The starting design was a nanobody, a single antibody domain of 121 residues, set against a largely helical surface of a UBA domain-containing protein from Pentapetalae. Treat every binding effect here as a prediction, since the structures and outcomes were all computed and none was measured. Residues are numbered sequentially along each chain, not by an antibody scheme.

The target sequence: MSRQTSPGSSGDPIADKYITSGLNRDAVPLAVANFGDNPTKVREFADHYTRLRDMGFSSNAVGEALLMFDNDTEKALAYLLNNSS

The starting nanobody: QVQLVESGGGSVQAGGSLRLSCAASGVVSSITIMGWFRQAPGKQREFVAAISVGSGDTYYADSVKGRFTITRDNAKNTMYLQMDSLKPEDTAVYYCNAVVQVGNRPGRVYWGQGTQVTVSS

Computed backbone of the complex, before any changes:
Amino acid sequence: MSRQTSPGSSGDPIADKYITSGLNRDAVPLAVANFGDNPTKVREFADHYTRLRDMGFSSNAVGEALLMFDNDTEKALAYLLNNSS
Amino acid sequence: QVQLVESGGGSVQAGGSLRLSCAASGVVSSITIMGWFRQAPGKQREFVAAISVGSGDTYYADSVKGRFTITRDNAKNTMYLQMDSLKPEDTAVYYCNAVVQVGNRPGRVYWGQGTQVTVSS
Repeated sequence: MSRQTSPGSSGDPIADKYITSGLNRDAVPLAVANFGDNPTKVREFADHYTRLRDMGFSSNAVGEALLMFDNDTEKALAYLLNNSS
Repeated sequence: QVQLVESGGGSVQAGGSLRLSCAASGVVSSITIMGWFRQAPGKQREFVAAISVGSGDTYYADSVKGRFTITRDNAKNTMYLQMDSLKPEDTAVYYCNAVVQVGNRPGRVYWGQGTQVTVSS
């Protein structure tokens, strides 16, 4: 199952709904796991996630920072910069 | 699943001190970072302090730097917030949180129920 490195696909129809609508496929499982089927929170989280990923931070680091800092991208970014070597 | 229980809140006069505790139970070995937030009436919840479980590195909001100190006792899985030189503007409900990361599964954040801190002038 090889492009199956994508998280949150086929096993979760709620996550699949958001991915099919165009949201970041790496962000959606994380957002759904933490916020449930809440379109506003899932969409905001996926947008912030994509911004931080585009800056070069790893998937796990971005997820941790956004969850820790209550989806505040400014605080999450400050944390990521302090913890990147 | 992780459960977080805050304690140590109360009333104190300006200039005083309080120490909050956040005890973690459940799958605590997978906690990667813990922290404190606060919410005053009518305001959004705001970040106060965080501590990385692995490195011990600490992080503070500008409004509390030099007055608050976050620490963690790994053996007890308990995080502390020492609050000194308290001001009326520190009045809020204080929440702890923790992020759990198990292998390659999506991370999860857990929140406590909060403890009230009231600072009188």

The nanobody used all three CDR loops and part of its framework. In CDR1, T32 hydrogen-bonded to the target's E64, while I33 rested against the target's E64, M68 and Y79. In CDR2, Y59 lay against F69 and A78 of the target. From the framework, F37 met the target's M68 and F69, F47 met its F69 and K75, and R45 formed a salt bridge with D70, a target loop residue that the binder's W111 also touched.

CDR3 supplied the rest. Its N97 and V99 sat on the target helix bearing E64, L67 and M68, and its stretch from P106 to V109 ran past the target's P29, L30, A33 and N34. Each new design was compared with the working design, meaning the best one so far, which at first was this nanobody.

The first design, Y59->G in CDR2, was predicted to be severely damaging. The binder's tyrosine had lain against the target's F69 and A78, and with glycine there the model could not place the nanobody with any confidence. Glycine removes the whole aromatic ring and loosens the backbone, so lost nonpolar contact and a less orderly loop were both plausible causes.

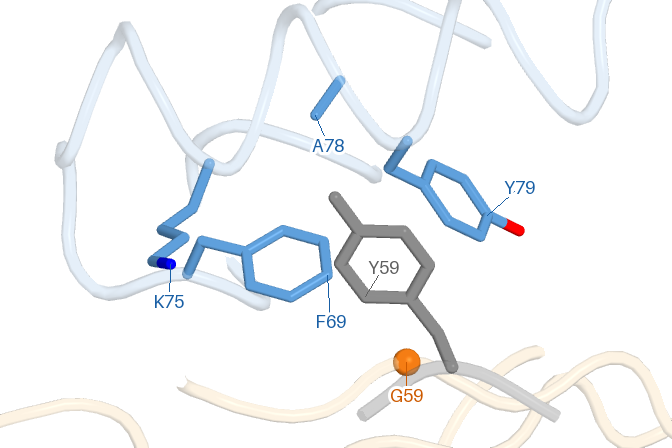
Y59->G near the target's F69, K75, A78 and Y79, with the old side chain gray, the new one orange and target residues blue, as in all the close-ups. Dashes in these pictures mark polar contacts in a single prediction; some don't hold up in repeat predictions, and the text doesn't count them.

Nearby in CDR2, D57->Y was predicted to be damaging. The aspartate had only grazed the target's N83, whereas the tyrosine reached its Y79, N82 and N83. Elsewhere, the binder's A50 gained contact with the target's M68 and F69, and the binder's S55 made a hydrogen bond to N83. These gains did not explain the result, and they showed that a design can touch more of its target without being favored.

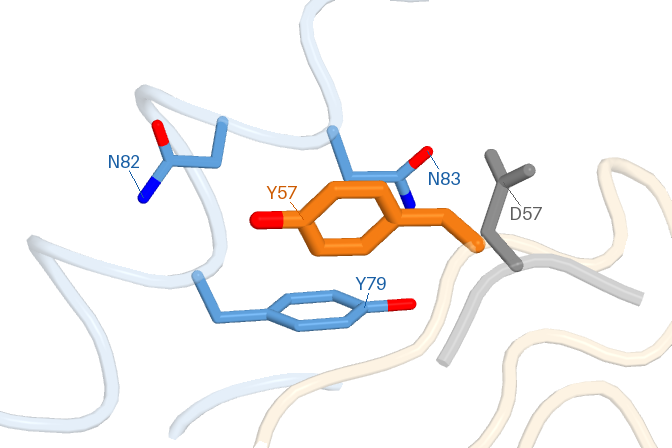
D57->Y beside the target's Y79, N82 and N83.

In CDR3, V99->L came out as heavily damaging in the prediction. The valine had nestled against E64, L67 and M68 of the target, and the leucine variant had no reliable placement. Leucine is also hydrophobic, but it is longer and branches farther from the backbone, which suggested that this spot depended on shape as well as on nonpolar character.

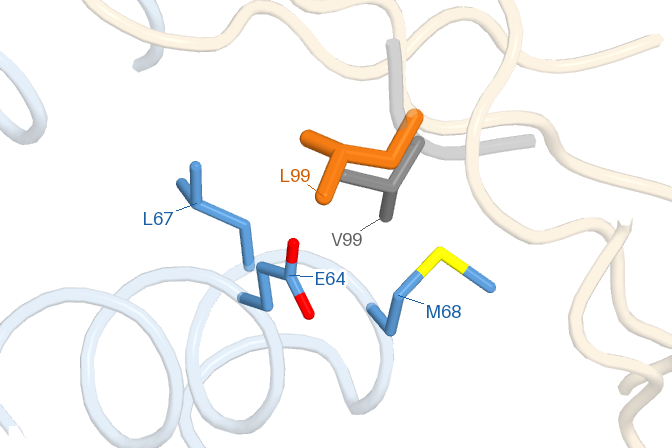
V99->L with the target's E64, L67 and M68.

The same exchange farther along CDR3, V109->L, was predicted to be damaging. V109 had hydrogen-bonded through its backbone to the target's N34 and laid its side chain against the target's L67. The model found no dependable arrangement for the variant. Leucine can make the same backbone bond in principle, so the likelier difficulty was fitting a longer side chain beside L67.

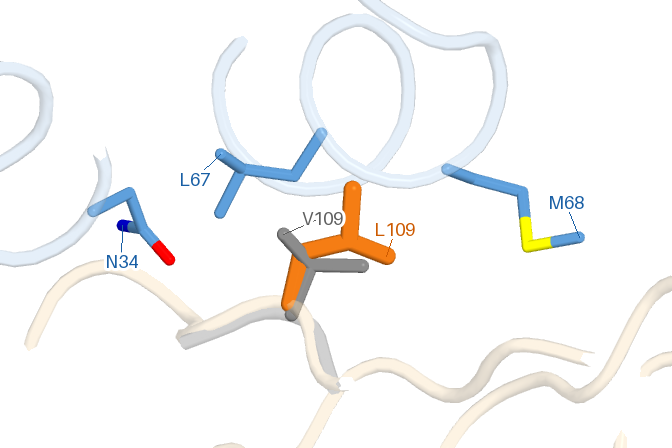
V109->L superimposed on the working design, with the target's N34, L67 and M68.

For M34->W in CDR1, the predicted effect was severely damaging. The binder's methionine had made only glancing contact with the target's M68, yet tryptophan left the complex without a credible binding position. This side chain commonly points into the core of an antibody domain, so a large, rigid ring may have disturbed the support beneath CDR1.

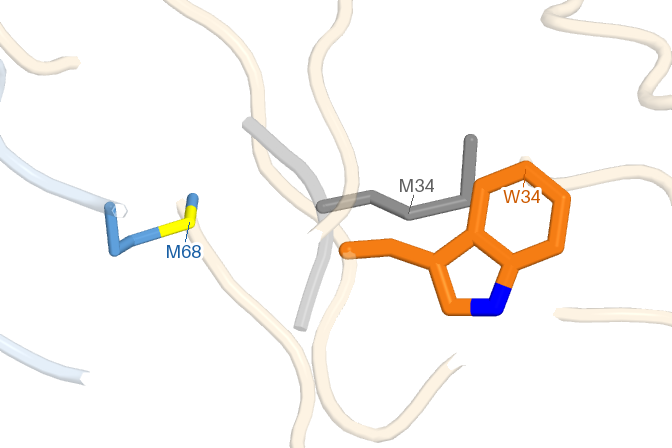
The binder's M34->W near the target's M68.

The next design returned to CDR3 with V99->D, and was predicted to be very damaging. Valine's contacts with the target's E64, L67 and M68 gave way to an uncertain placement of the whole binder. Aspartate would have put a negative charge beside two hydrophobic side chains and an acidic one, probably a poor trade for the water it had to shed.

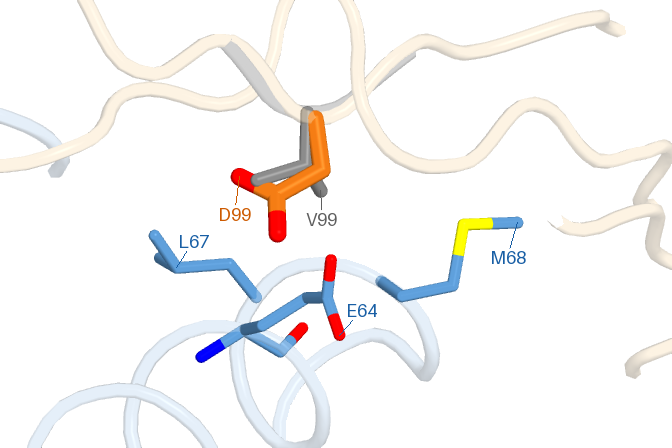
V99->D superimposed on the working design, with the target's E64, L67 and M68.

P106->L, also in CDR3, was predicted to be damaging. Proline had rested on the target's P29 and L30, but leucine found no lasting partner. The binder shifted, its R108 lost the hydrogen bond to the backbone of the target's A33, and its W111 left the target's D70. Proline restricts the backbone, and it may have been holding the loop in a shape that served these other contacts.

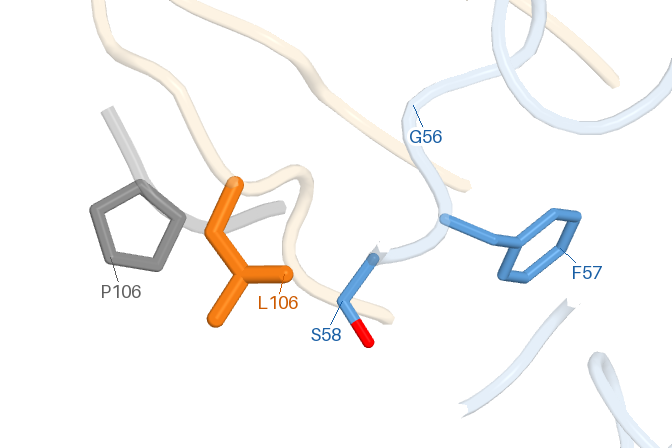
P106->L in superimposed models, with the target's G56, F57 and S58.

With T32->M in CDR1, the prediction was a strongly damaging change. The threonine had hydrogen-bonded to the target's E64, and the methionine variant could not be positioned convincingly. Methionine has no hydroxyl to offer a carboxylate, so the loss of that bond was a reasonable explanation, although the added length could also have mattered.

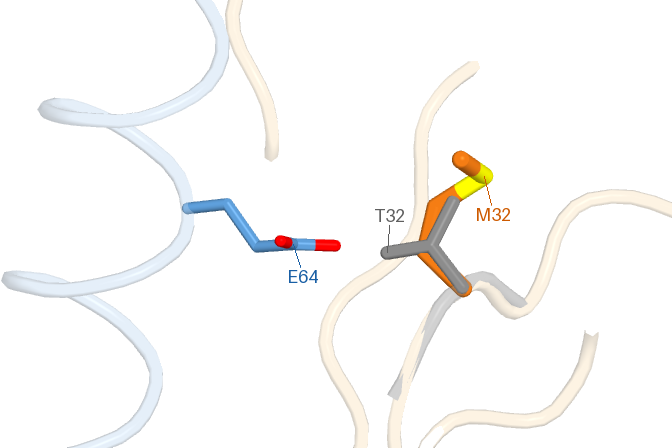
T32->M superimposed on the working design, with the target's E64.

Back in CDR3, R108->P was predicted to be severely damaging. Arginine had leaned on the target's A33 and hydrogen-bonded to its backbone, and with proline no trustworthy complex emerged. Proline has neither arginine's reach nor its hydrogen-bond donors. It may also have bent a stretch in which both neighbors, G107 and V109, used their backbones to bond to the target's N34.

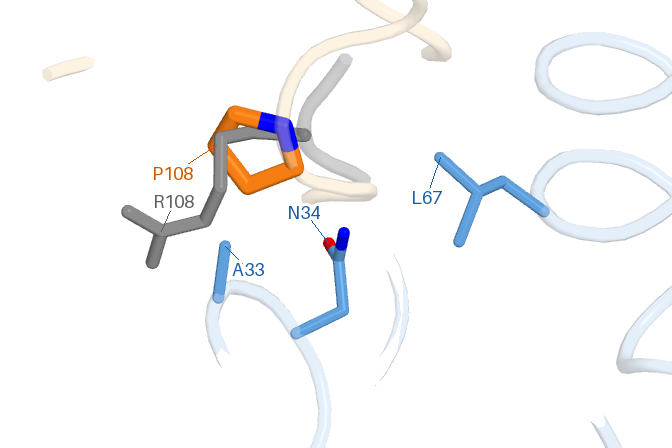
R108->P superimposed on the working design, with the target's A33, N34 and L67.

One position earlier, G107->H was predicted to be advantageous. Glycine had offered only its backbone hydrogen bond to the target's N34. Histidine kept that bond and added contact with the target's N60 and E64, although the binder's P106 lost touch with the target's P29. A flat, polar ring seemed to suit this polar part of the helix, filling space that glycine had left empty. This became the working design, and H107 was carried forward.

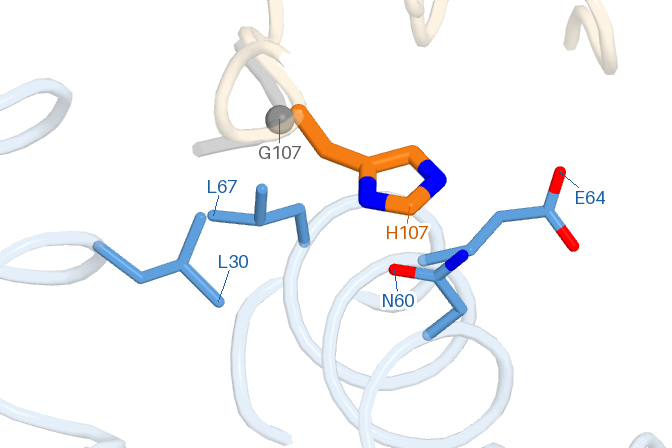
G107->H among the target's L30, N60, E64 and L67.

On that background, R108->N was predicted to be highly damaging. Arginine's contact and backbone bond with the target's A33 disappeared, asparagine held no consistent contact, and the nanobody sat in a different position. Asparagine can donate hydrogen bonds but is much shorter and uncharged. Taken with the proline result, this suggested that the arginine side chain itself mattered, through its reach, its charge or both.

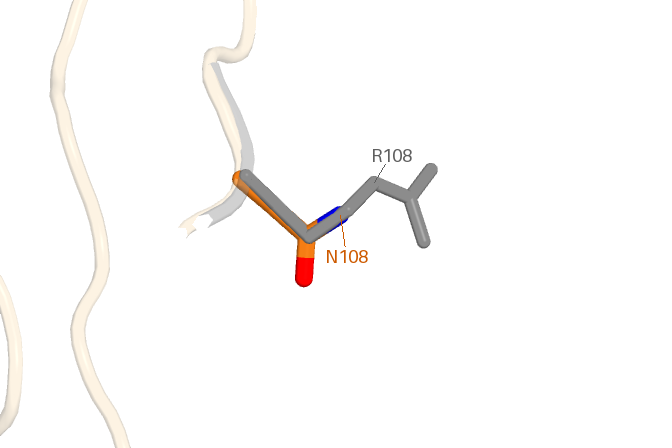
R108->N in superimposed models, with no target residue near enough to be drawn.

The prediction for V99->I was severely damaging. In the working design, this CDR3 valine lay against the target's L67 and M68, and isoleucine left the binder's placement unresolved. Isoleucine keeps valine's branching and adds just one carbon, so the result pointed to a space with very little room to spare.

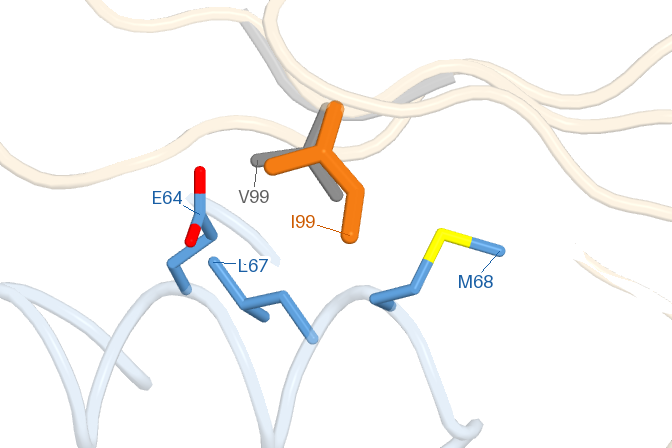
V99->I superimposed on the working design, with the target's E64, L67 and M68.

H107->V, in the same loop, was predicted to be greatly damaging. Histidine had combined a backbone bond to the target's N34 with contacts to its N60 and E64, while valine yielded no reliable model of the complex. A nonpolar side chain that branches close to the backbone may have suited neither those polar neighbors nor a loop shape that both glycine and histidine could adopt.

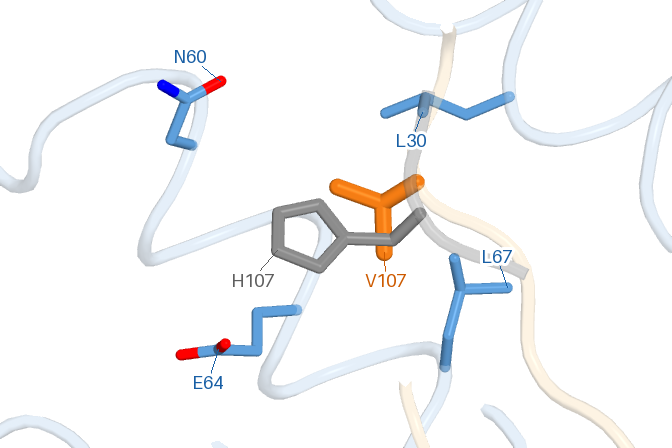
H107->V among the target's L30, N60, E64 and L67.

In CDR1, M34->A was predicted to be advantageous. Alanine only brushed the target's M68, just as methionine had, so direct contacts did not account for the gain. Since tryptophan had gone badly here, one reading was that less bulk let the surrounding loops settle more comfortably against the target. This became the working design, which now carried G107->H + M34->A.

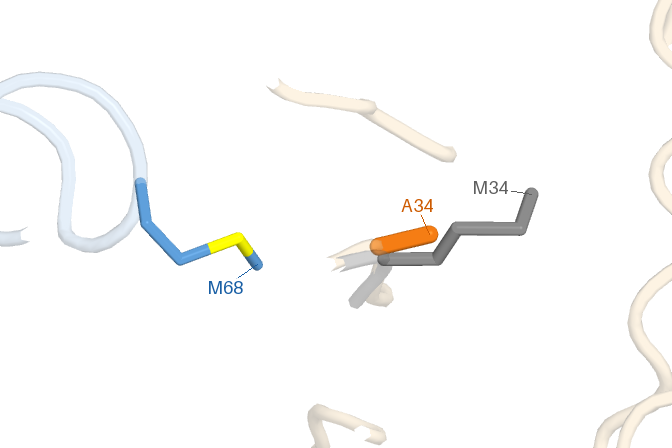
The binder's M34->A near the target's M68.

Two residues away, T32->I was predicted to be severely damaging. The hydrogen bond to the target's E64 vanished, and the nanobody adopted another orientation, with isoleucine against the target's G56. Isoleucine branches as threonine does but lacks the hydroxyl. Both it and methionine were larger and unable to make the bond, which strengthened the case for a small hydrogen-bond donor here.

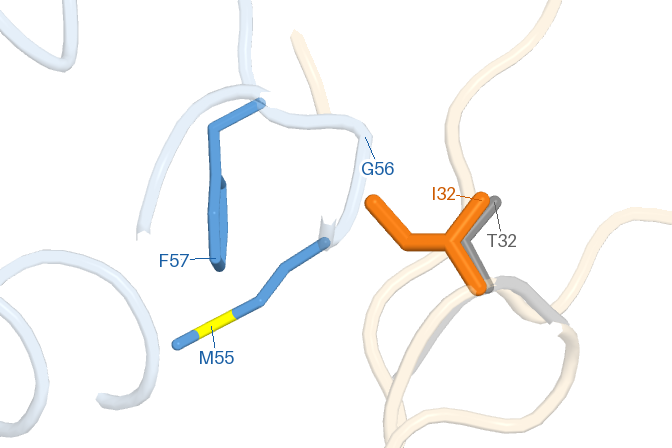
T32->I in superimposed models, with the target's M55, G56 and F57.

In CDR3, the substitution H107->N was predicted to be strongly damaging. The binder moved, and asparagine touched the target's G56 and bonded to its backbone, replacing histidine's contacts with the target's N34, N60 and E64. The binder's V99 also lost contact with E64, and its Q101 lost a hydrogen bond to N60, both present in the working design. Polarity alone was apparently not enough, and the size and flatness of the histidine ring may have been what fitted.

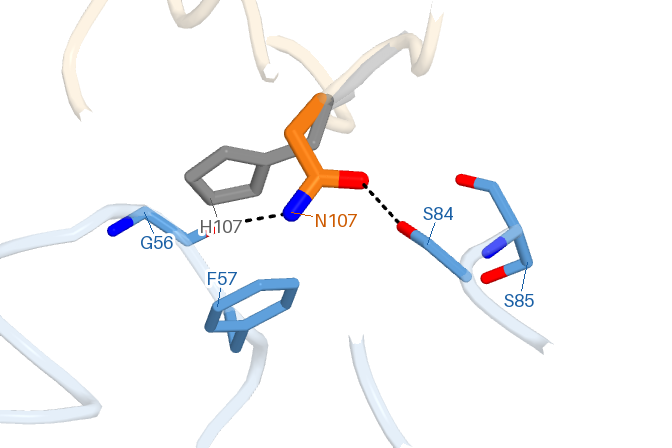
H107->N in superimposed models, with the target's G56, F57, S84 and S85.

V99->L, now tried alongside the binder's H107 and A34, was again predicted to be severely damaging. Leucine kept valine's contacts with the target's E64 and L67 but lost M68. The binder's P106 and H107 gained contact with the target's A33 and L30, respectively. However, the binder's T32 lost its bond to E64, and its F37 came away from the target's M68 and D70. The longer side chain seemed to pry apart neighboring regions of the interface, consistent with a space sized for valine.

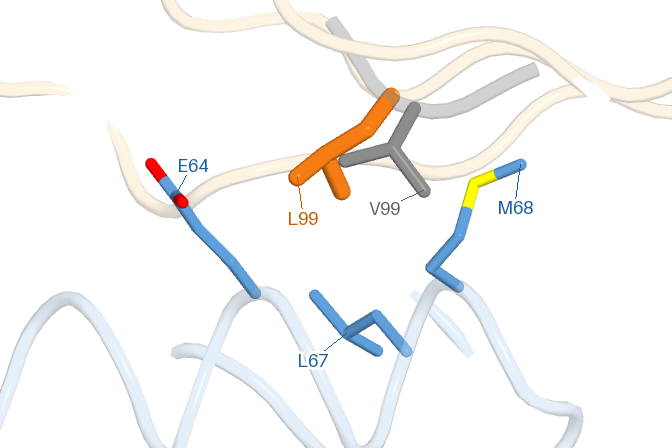
V99->L beside the target's E64, L67 and M68.

For V109->A in CDR3, the predicted outcome was heavily damaging. Alanine preserved the backbone hydrogen bond to the target's N34 but no longer reached its L67. This implied that the backbone bond was insufficient without the hydrophobic contact. Leucine had also been unfavorable here, so valine appeared to lie between too little bulk and too much.

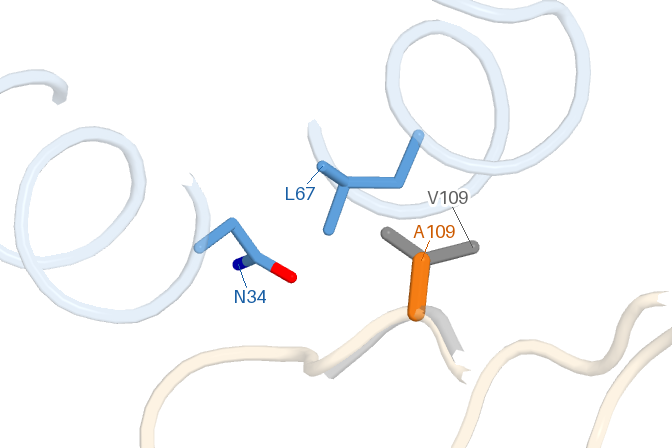
V109->A with the target's N34 and L67.

In CDR1, I33->K was predicted to be severely damaging. Isoleucine had rested against the target's E64, M68 and Y79. Lysine formed a salt bridge with E64 and still touched Y79, but it gave up M68. The binder shifted, and its N97 also lost side-chain contact with M68. The new charge pair apparently could not repay the loss of hydrophobic cover over that methionine.

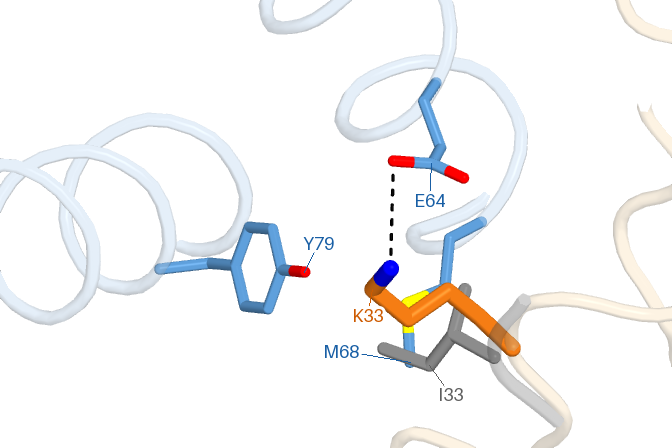
The binder's I33->K with the target's E64, M68 and Y79.

The best design overall carried M34->A + G107->H. It was predicted to be strongly advantageous relative to the start, although its modeled interface was only moderately certain. In that model, the binder's Q101 hydrogen-bonded to the target's N60, and its Y59 had changed partners, lying against the target's Y79 and bonding to N82 and N83.

Its sequence: QVQLVESGGGSVQAGGSLRLSCAASGVVSSITIAGWFRQAPGKQREFVAAISVGSGDTYYADSVKGRFTITRDNAKNTMYLQMDSLKPEDTAVYYCNAVVQVGNRPHRVYWGQGTQVTVSS

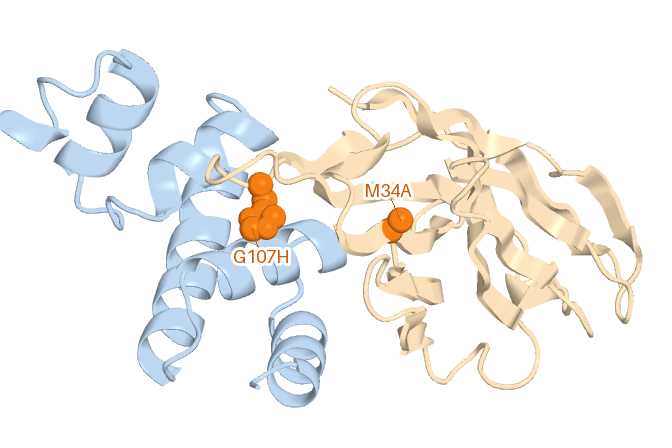
The whole complex, with the target pale blue, the binder pale orange and the side chains changed by M34->A + G107->H as orange spheres.

What the predictions favored against this target was a close nonpolar fit over its L67, M68 and F69, bordered by well-placed polar contacts. On the binder, that meant isoleucine at 33, valine at 99 and 109, and the tyrosine retained at 59. The binder's F37, F47, R45, N97 and W111 completed the contact around the target's M68, F69 and D70, though none was varied. Around that patch, the predictions favored a hydroxyl at binder position 32 for the target's E64, a histidine ring at 107 beside its N60 and E64, and arginine at 108 reaching its A33. They also favored proline at 106, backbone bonds from 107 and 109 to the target's N34, and a small side chain at binder position 34.

The predictions went against charge on the hydrophobic patch, extra bulk at binder positions 34, 57 and 99, resizing the valine at 109, and removing the hydroxyl at 32. Even conservative exchanges were costly in the models, and a new contact was worth little when it displaced those already holding the binder in place.